# Mutational analysis of an antibody interface with BolA

The target was BolA, a bacterial DNA-binding transcriptional regulator. The site addressed by the antibody Fv comprised a strand near the C-terminus, the helical surface beside it and a histidine-rich segment. All structures and binding outcomes described here came from computation, and none from experiment.

Target sequence: MSTTAELPTTAALEAVLREKLAPTELEVIDESAAHAGHSGANAAGYGTHFRVRIASPMFDGNPRVARHRLVYDALQVFIAQGLHAIAIEVL

Starting design: VH: EVQLVESGGGLVQPGRSLRLSCTASGFTFTAYSMSWVRQAPGKGLEWVAEIETKRDSYHTEYAESVKGRFTISRDDSKSIVYLQMNSLRTEDTALYYCTREEDLEIFSKDKLFTYFLVWGKGTTVTVSS VL: DIQMTQSPSSVSASVGDRVTITCRASQSISSDLNWYQQKPGKAPKLLIYAADELESGVPSRFSGSGSGTDFTLTISSLQPEDFASYFCQQSVTHPWTFGGGTKVEME

Predicted starting complex, target first:
Amino acid sequence: MSTTAELPTTAALEAVLREKLAPTELEVIDESAAHAGHSGANAAGYGTHFRVRIASPMFDGNPRVARHRLVYDALQVFIAQGLHAIAIEVL
Amino acid sequence: EVQLVESGGGLVQPGRSLRLSCTASGFTFTAYSMSWVRQAPGKGLEWVAEIETKRDSYHTEYAESVKGRFTISRDDSKSIVYLQMNSLRTEDTALYYCTREEDLEIFSKDKLFTYFLVWGKGTTVTVSS
Amino acid sequence: DIQMTQSPSSVSASVGDRVTITCRASQSISSDLNWYQQKPGKAPKLLIYAADELESGVPSRFSGSGSGTDFTLTISSLQPEDFASYFCQQSVTHPWTFGGGTKVEME
Repeated sequence: MSTTAELPTTAALEAVLREKLAPTELEVIDESAAHAGHSGANAAGYGTHFRVRIASPMFDGNPRVARHRLVYDALQVFIAQGLHAIAIEVL
Repeated sequence: EVQLVESGGGLVQPGRSLRLSCTASGFTFTAYSMSWVRQAPGKGLEWVAEIETKRDSYHTEYAESVKGRFTISRDDSKSIVYLQMNSLRTEDTALYYCTREEDLEIFSKDKLFTYFLVWGKGTTVTVSS
Repeated sequence: DIQMTQSPSSVSASVGDRVTITCRASQSISSDLNWYQQKPGKAPKLLIYAADELESGVPSRFSGSGSGTDFTLTISSLQPEDFASYFCQQSVTHPWTFGGGTKVEME
């Protein structure tokens, strides 16, 4: 990868989530444009606020907070790139 | 289009029962906890009851003011939330909203946050002799 | 149960005014505080979650601040569409509880 930081993209988030959580269903939606001028927003208008719709066998036997934490932990690599918030739908 | 549509309200005498329904559309109903929130005429908002998803064993929570009298339930095959209201009292008079709970992680706060994002228009319950 | 005390109960203001509404929790709720706007005859609309995060589509003239027990909602320059009632709500523990509301009305 280059030495220049890239903004997070839906494709990048999807790739990491597929690698780490082996999802059976996955959709990542960039909602950043709707947060223009808000906390965590950037001039580019993408890469800060996402919705994650996900089903994974790794959620089995885990309570709600733990399921959300699995998604949260998988995406921590993007924090330095400007990821601010994710809304999570466990399918 | 994401929608919640409440029905089943009406005028009833104290001590009687009503069942409210909330029909959901435009989203994956089975992925969300759902709540009822009520508003007495000219008053503020009061959370009434919550039901969680099948994955969380349909766990329920109730406001103390309704515990033992009201029962929240859901039918995932029809995308409907119900509120069975027994032993109604005049103080139950309110506009009853169905609402969808949202879960969101904020990385700078390292925490999960919950709020009421999607609301219906409400259905009116009037308990009067 | 966590009691939420909102003040003032009403405020008369003009377009362009800075309006500040406060909300106090009976015990610490960290940053688990949401703000809703409600216009007459309409359902509440989420404005702010996590004390200071604006919901999608909410104008930046709205801001929230606070942590622990004391929270504020500020409208930096009141617009005609901002005349409404505002409610805070804690989401740290059941039962979820709302403040009593603040009505912002035209002077």

Residues were numbered sequentially along each chain. In the starting design, heavy-chain CDR-H3 formed backbone hydrogen bonds with BolA His84, Ile86 and Ile88. CDR-H1 and CDR-H2 lay near the target's C-terminus, while light-chain CDR-L2 met BolA His35, His38 and His84. Each variant was made from the best design so far, termed the parent, and replaced it only if predicted to be better.

## CDR-H3 and its neighbouring loops

The first variant combined heavy-chain phenylalanine in place of Tyr32, valine in place of Leu104 and lysine in place of Asp110. These mutations made predicted binding stronger and were carried forward. Phe32 stayed against BolA Glu89 but lacked the tyrosine's hydrogen bonds to it and to Arg51. Val104 touched only Ala87 of the target's Ala85–Ala87 stretch, and Lys110 merely grazed BolA Arg69 and Tyr72, where aspartate had formed a salt bridge and a hydrogen bond. These losses did not explain the gain, and no single mutation could be credited.

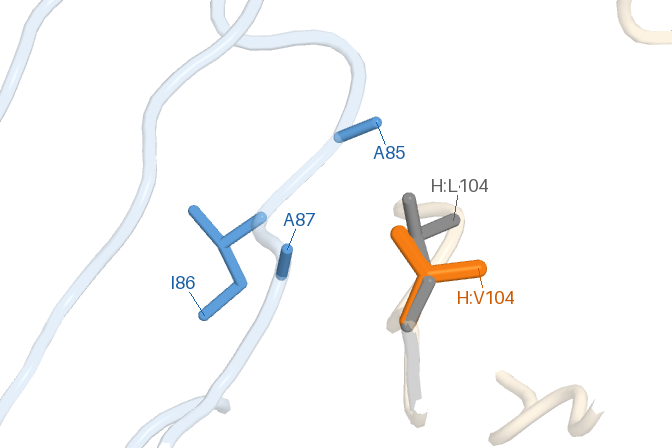
Heavy-chain valine (orange) in place of Leu104 (gray), beside BolA Ala85, Ile86 and Ala87 (blue). In every panel, a dashed line is a polar contact in that particular model; some don't hold up in repeat predictions, and the text doesn't count them.

For heavy-chain proline in place of Glu102 and leucine in place of Ile106, with light-chain tyrosine in place of Glu53, the computed outcome was strongly negative. In the parent, Glu102 formed a salt bridge with BolA Arg51, Ile106 brushed BolA His84 and Ala85, and Glu53 hydrogen-bonded to that histidine. The variant could not be placed reliably on the target, leaving its contacts unknown. Proline may have distorted CDR-H3, but its effect was not isolated.

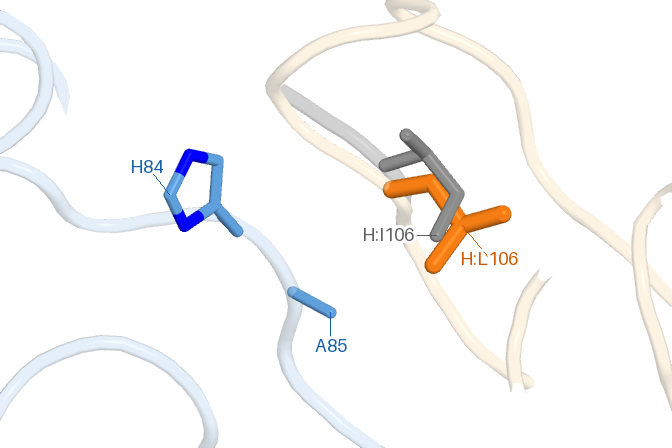
Heavy-chain leucine in place of Ile106, near BolA His84 and Ala85.

## The heavy-chain rim

Heavy-chain isoleucine in place of Arg55 brought no predicted change from the parent. This CDR-H2 arginine had formed a salt bridge with BolA Asp60 and a hydrogen bond to the Leu91 backbone, but lay near the target's positively charged Arg67. Isoleucine instead rested against BolA Phe59 and Arg67. Relief of repulsion may have offset the lost polar bonds.

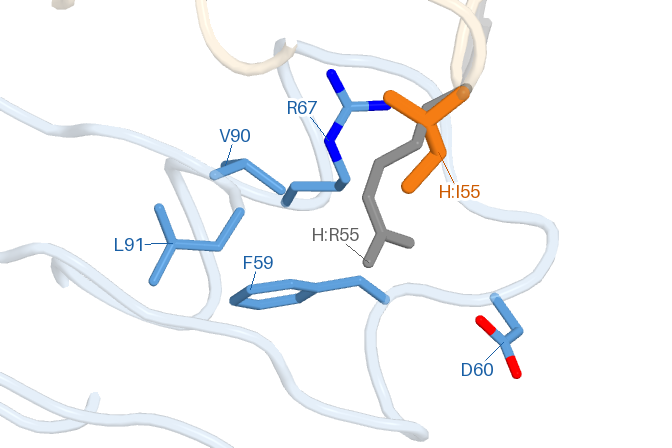
Heavy-chain isoleucine in place of Arg55, with BolA Phe59, Asp60, Arg67, Val90 and Leu91.

The variant bearing heavy-chain glutamate in place of Thr114 was predicted to perform like the parent. A hydrogen bond from CDR-H3 to BolA Arg64 became a salt bridge, whose attraction perhaps only repaid the cost of partly desolvating a new charge.

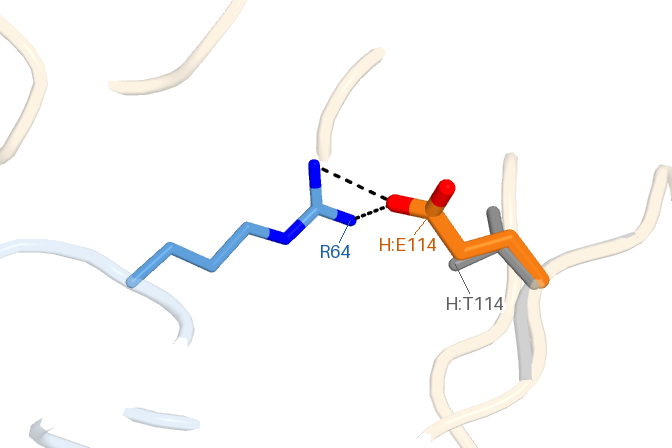
Heavy-chain glutamate in place of Thr114, beside BolA Arg64.

In CDR-H1, heavy-chain valine in place of Phe32 made modelled binding no different. The smaller residue lost the contact with BolA Glu89, but heavy-chain Arg100 gained a salt bridge to that glutamate, and heavy-chain Ala31 and Glu102 reached BolA Leu91 and Ala87, respectively. Neighbouring residues thus appeared to compensate for the missing ring.

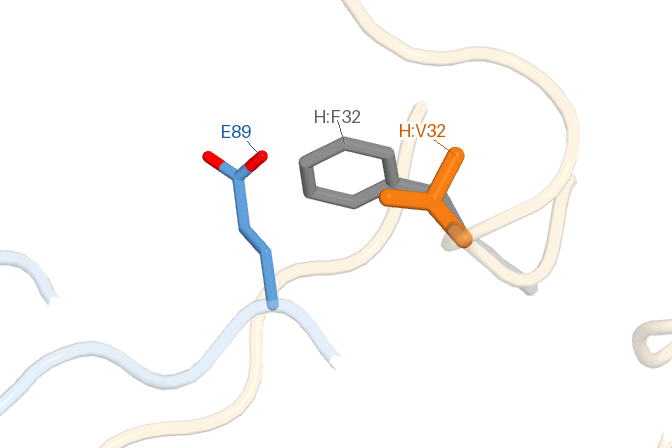
Heavy-chain valine in place of Phe32, with BolA Glu89.

The computed outcome for heavy-chain lysine in place of Thr28, in the same loop, was flat. Lysine retained contact with BolA Leu91 but lost the hydrogen bond to BolA Arg53, suggesting that this bond contributed little.

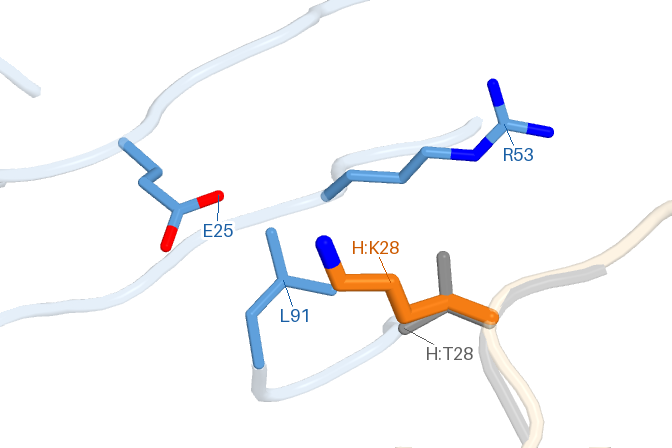
Heavy-chain lysine in place of Thr28, with BolA Glu25, Arg53 and Leu91.

## CDR-H3 between helix and strand

Heavy-chain methionine in place of Phe107 was a predicted improvement and gave the new parent. Both residues occupied a largely hydrophobic pocket lined by BolA Tyr72, Leu75, Ile79, Leu83, His84 and Ile86, and both bonded to the His84 backbone. Methionine gave up contact with BolA Ala85 but added a hydrogen bond from its backbone to BolA Tyr72, against which heavy-chain Lys110 also settled. Light-chain Leu54 meanwhile lost its bond to BolA His35. The flexible thioether side chain plausibly fitted the pocket more easily than a rigid ring.

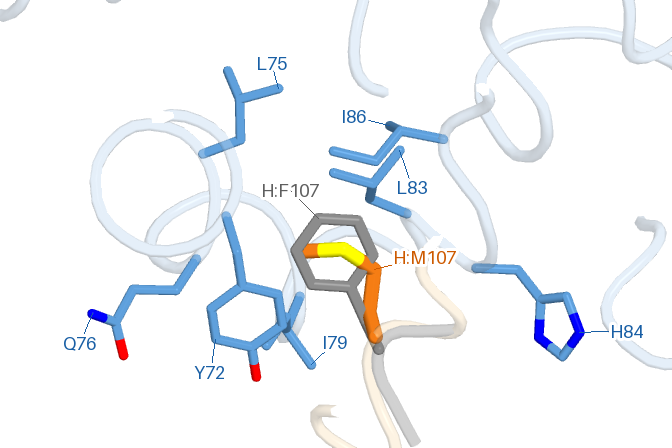
Heavy-chain methionine in place of Phe107, among BolA Tyr72, Leu75, Gln76, Ile79, Leu83, His84 and Ile86.

The variant bearing heavy-chain asparagine in place of Lys110 matched the parent in predicted binding. Asparagine kept the backbone hydrogen bond to BolA Arg69 and the contact with Tyr72, and also bonded to Arg69 through its side chain. Competition from water may have limited that bond's value.

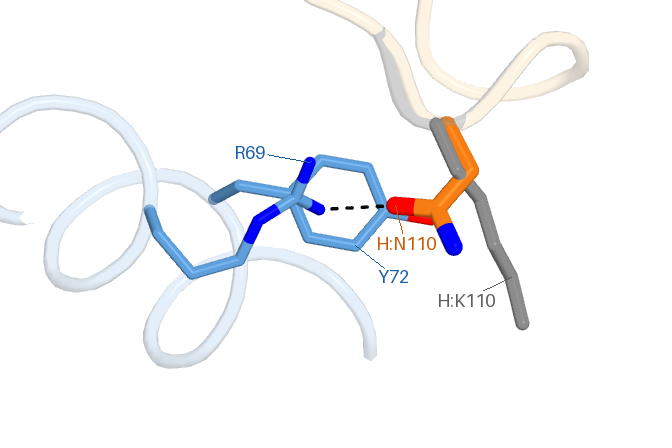
Heavy-chain asparagine in place of Lys110, beside BolA Arg69 and Tyr72.

Heavy-chain tyrosine in place of Phe32, leucine in place of Arg55 and phenylalanine in place of Met107 together made predicted binding weaker. Tyr32 recovered its hydrogen bonds to BolA Arg51 and Glu89, whereas Leu55 lost the target's Asp60, Val90 and Leu91, retaining only Arg67. Phe107 lacked the backbone bond to BolA Tyr72, and heavy-chain Asp103 lost its bond to BolA His68. The earlier single mutation made removal of methionine a likely contributor, without excluding the other changes.

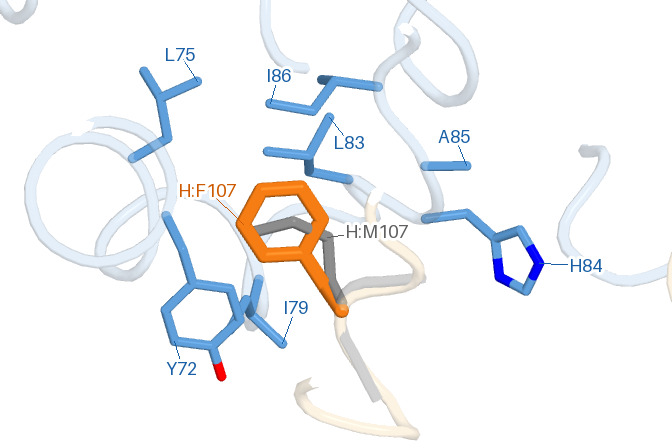
Heavy-chain phenylalanine in place of Met107, among BolA Tyr72, Leu75, Ile79 and Leu83 to Ile86.

For heavy-chain isoleucine in place of Glu105, the computed outcome was positive, and the mutation was retained. Glutamate had lain against BolA Tyr72 and Ile86; isoleucine met His68, Tyr72 and Ile88 while preserving the backbone bond to Ile86. Heavy-chain Met107 also exchanged contact with BolA Ile86 for Gln76. The gain could have reflected either better packing or removal of a carboxylate from fairly nonpolar surroundings.

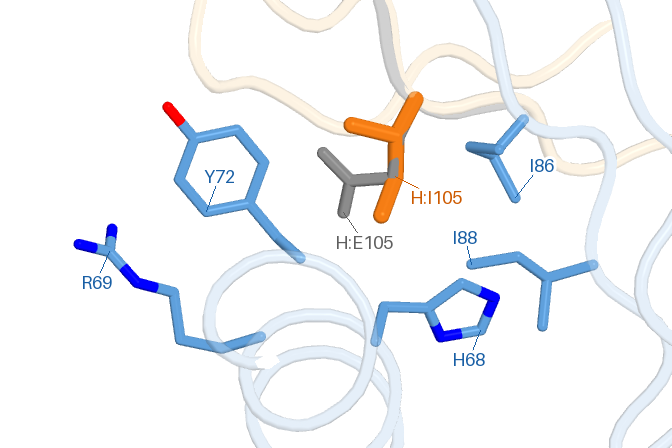
Heavy-chain isoleucine in place of Glu105, with BolA His68, Arg69, Tyr72, Ile86 and Ile88.

## CDR-L2 and the central loop

Light-chain threonine in place of Leu54 produced no predicted change from the parent. Backbone hydrogen bonds to BolA His35 and His38 persisted, as did packing against His38, consistent with a position that acted mainly through its backbone.

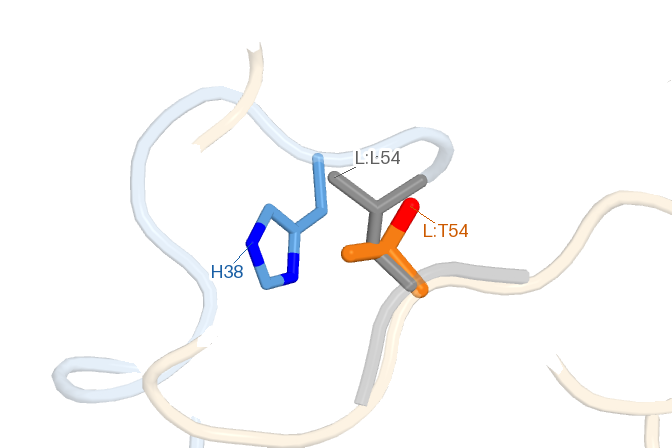
Light-chain threonine in place of Leu54, beside BolA His38.

The variant bearing heavy-chain lysine in place of Val104, leucine in place of Ile105 and phenylalanine in place of Met107 was predicted to underperform the parent. Lysine extended along BolA Ala85 to Ala87, leucine traded BolA His68 for Ile86, and phenylalanine traded BolA Gln76 for Ala85 and Ile86. Broader contact with the strand therefore did not ensure a better design. Phenylalanine was again a plausible cause, although the mutations could not be separated.

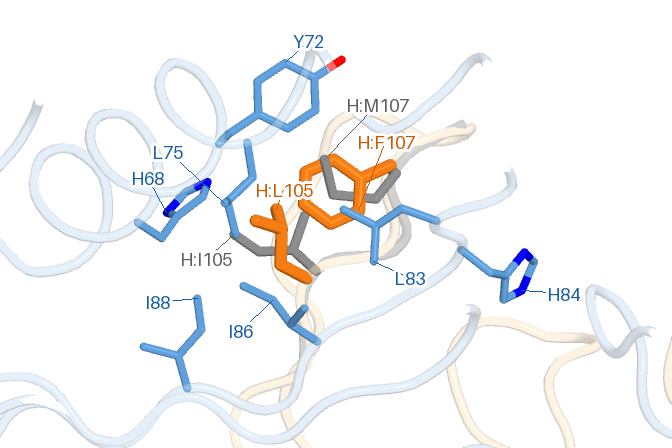
Heavy-chain phenylalanine in place of Met107 and leucine in place of Ile105, with BolA His68, Tyr72, Leu75, Leu83, His84, Ile86 and Ile88.

Heavy-chain threonine in place of Lys110 left modelled binding essentially unchanged. Threonine stayed against BolA Tyr72 and added a hydrogen bond to it, while heavy-chain Met107 lost contact with BolA Gln76. As with asparagine, an added polar bond here brought no evident advantage.

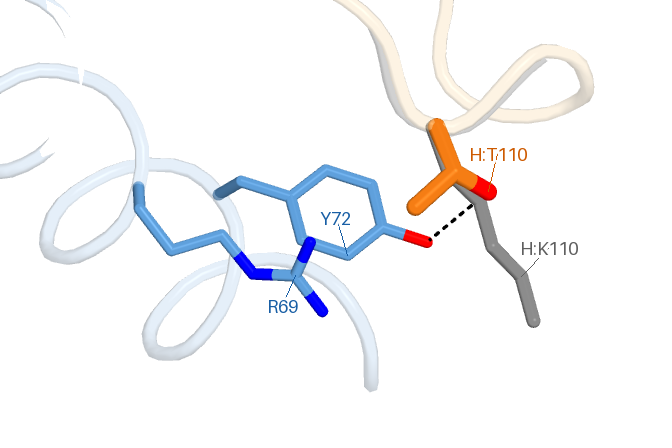
Heavy-chain threonine in place of Lys110, beside BolA Arg69 and Tyr72.

## The arginine-bearing surfaces of BolA

With heavy-chain phenylalanine in place of Arg55, glutamine in place of Glu101 and tyrosine in place of Leu112, the computed outcome was flat. Phe55 lay against BolA Phe59, Arg67 and Val90 without arginine's polar bonds, and position 101 made no persistent contact before or after. Tyr112 extended leucine's contact with BolA His68 to Arg64 and Val65. The target's Arg64 gained bonds to heavy-chain Ser33 and Asp56 but lost that to Thr114, so gains and losses may have cancelled.

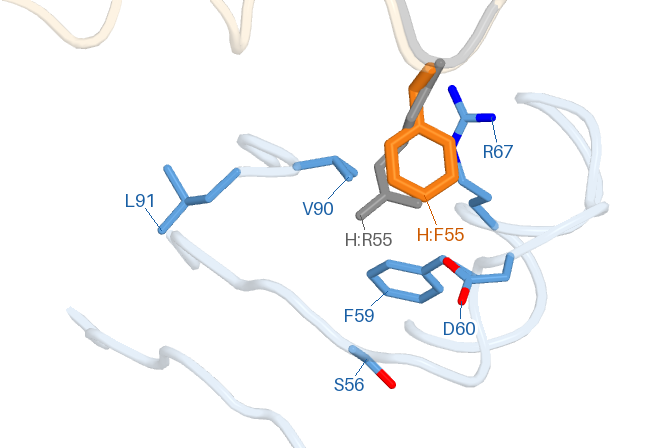
Heavy-chain phenylalanine in place of Arg55, with BolA Phe59, Asp60, Arg67, Val90 and Leu91.

Heavy-chain tryptophan in place of Glu102 represented no predicted change from the parent. The salt bridge to BolA Arg51 gave way to packing against Arg51, Ala87 and Glu89. Heavy-chain Arg100 no longer lay close to the like-charged Arg51, and heavy-chain Glu101 paired with BolA Arg64. The original salt bridge thus seemed replaceable.

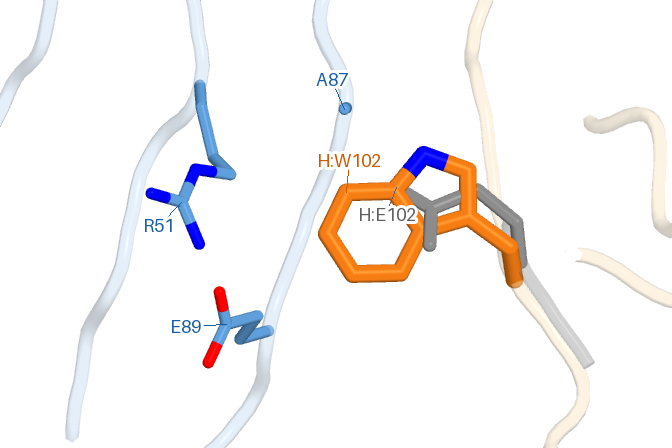
Heavy-chain tryptophan in place of Glu102, with BolA Arg51, Ala87 and Glu89.

## The flanking loops and the strand edge

The variant bearing light-chain isoleucine in place of Leu54 was predicted to bind like the parent. Its contacts with BolA His35 and His38 were unaltered, again suggesting that the backbone mattered more than the side chain.

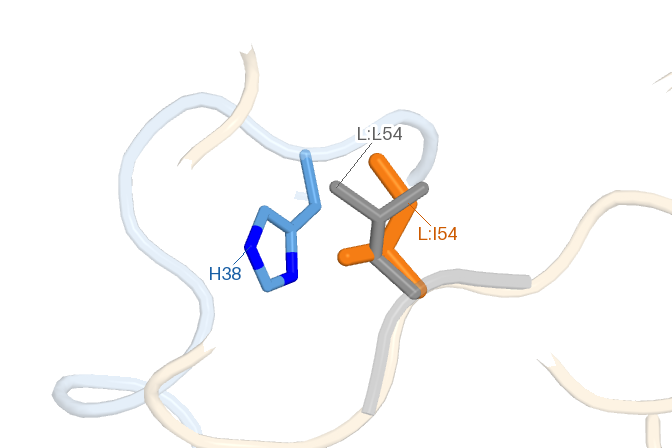
Light-chain isoleucine in place of Leu54, beside BolA His38.

Heavy-chain serine in place of Thr28 made no appreciable difference to predicted binding. Serine kept the hydrogen bond to BolA Arg53 but, lacking threonine's methyl group, no longer touched BolA Leu91. Lysine had done the converse, so neither contact appeared individually essential.

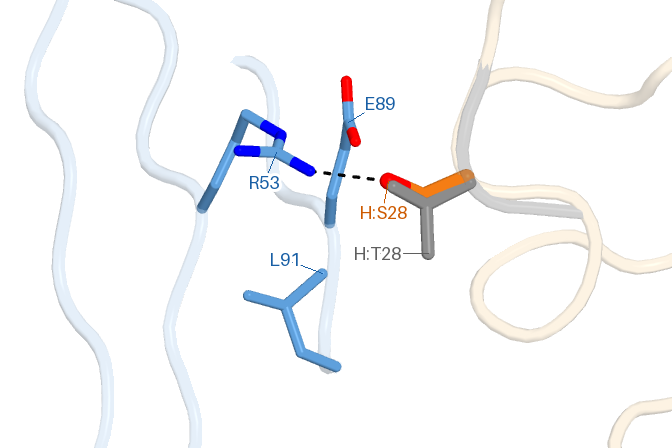
Heavy-chain serine in place of Thr28, with BolA Arg53, Glu89 and Leu91.

Computed against the parent, heavy-chain alanine in place of Ile105 was neutral for binding. Alanine kept contact with BolA Tyr72 and the backbone bond to Ile86 but lost His68 and Ile88. Neighbouring contacts shifted, with heavy-chain Met107 returning from BolA Gln76 to Ile86. That so small a residue sufficed suggested that the earlier gain owed more to removing glutamate than to isoleucine's bulk.

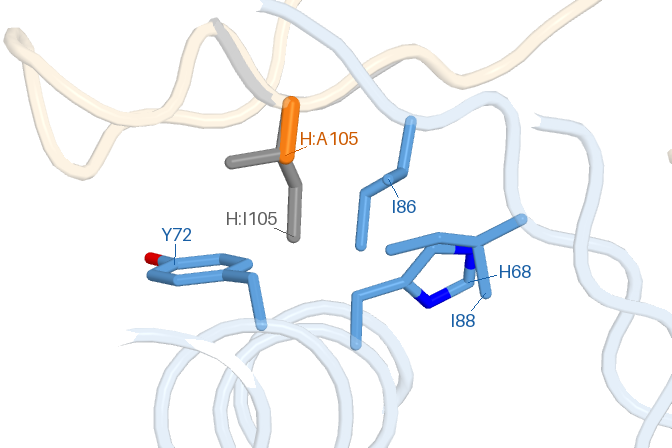
Heavy-chain alanine in place of Ile105, with BolA His68, Tyr72, Ile86 and Ile88.

## The interface as a whole

The best design carried heavy-chain Phe32, Val104, Ile105, Met107 and Lys110, with the light chain unchanged. It was predicted to bind far better than the starting design, and its interface was modelled with confidence.

Final design: VH: EVQLVESGGGLVQPGRSLRLSCTASGFTFTAFSMSWVRQAPGKGLEWVAEIETKRDSYHTEYAESVKGRFTISRDDSKSIVYLQMNSLRTEDTALYYCTREEDVIIMSKKKLFTYFLVWGKGTTVTVSS VL: DIQMTQSPSSVSASVGDRVTITCRASQSISSDLNWYQQKPGKAPKLLIYAADELESGVPSRFSGSGSGTDFTLTISSLQPEDFASYFCQQSVTHPWTFGGGTKVEME

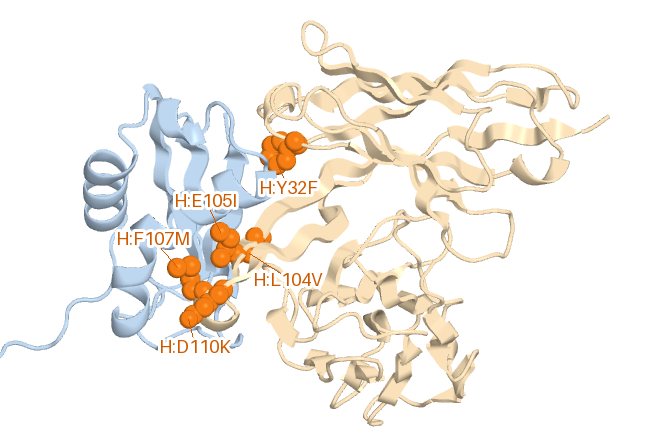
The final complex, with BolA in pale blue, the antibody in pale orange and side chains that differ from the start as orange spheres.

The predictions favoured an interface built around heavy-chain CDR-H3, with the backbone at positions 103, 105 and 107 paired to BolA Ile88, Ile86 and His84. The clearest preferences were for flexible, hydrophobic methionine at 107 and an uncharged aliphatic residue, isoleucine or alanine, at 105. Heavy-chain Phe32, Val104 and Lys110 were supported only as a group. Heavy-chain Asp103 and Asp56 complemented BolA Arg64 and Arg67, although their necessity was untested.

Heavy-chain positions 28, 32, 55, 102, 110 and 114 and light-chain position 54 each tolerated substitution, and extra polar bonds at 110 or 114 offered no predicted benefit. The predictions disfavoured phenylalanine at heavy-chain 107, glutamate at heavy-chain 105 and, most strongly, the combination of heavy-chain Pro102 and Leu106 with light-chain Tyr53.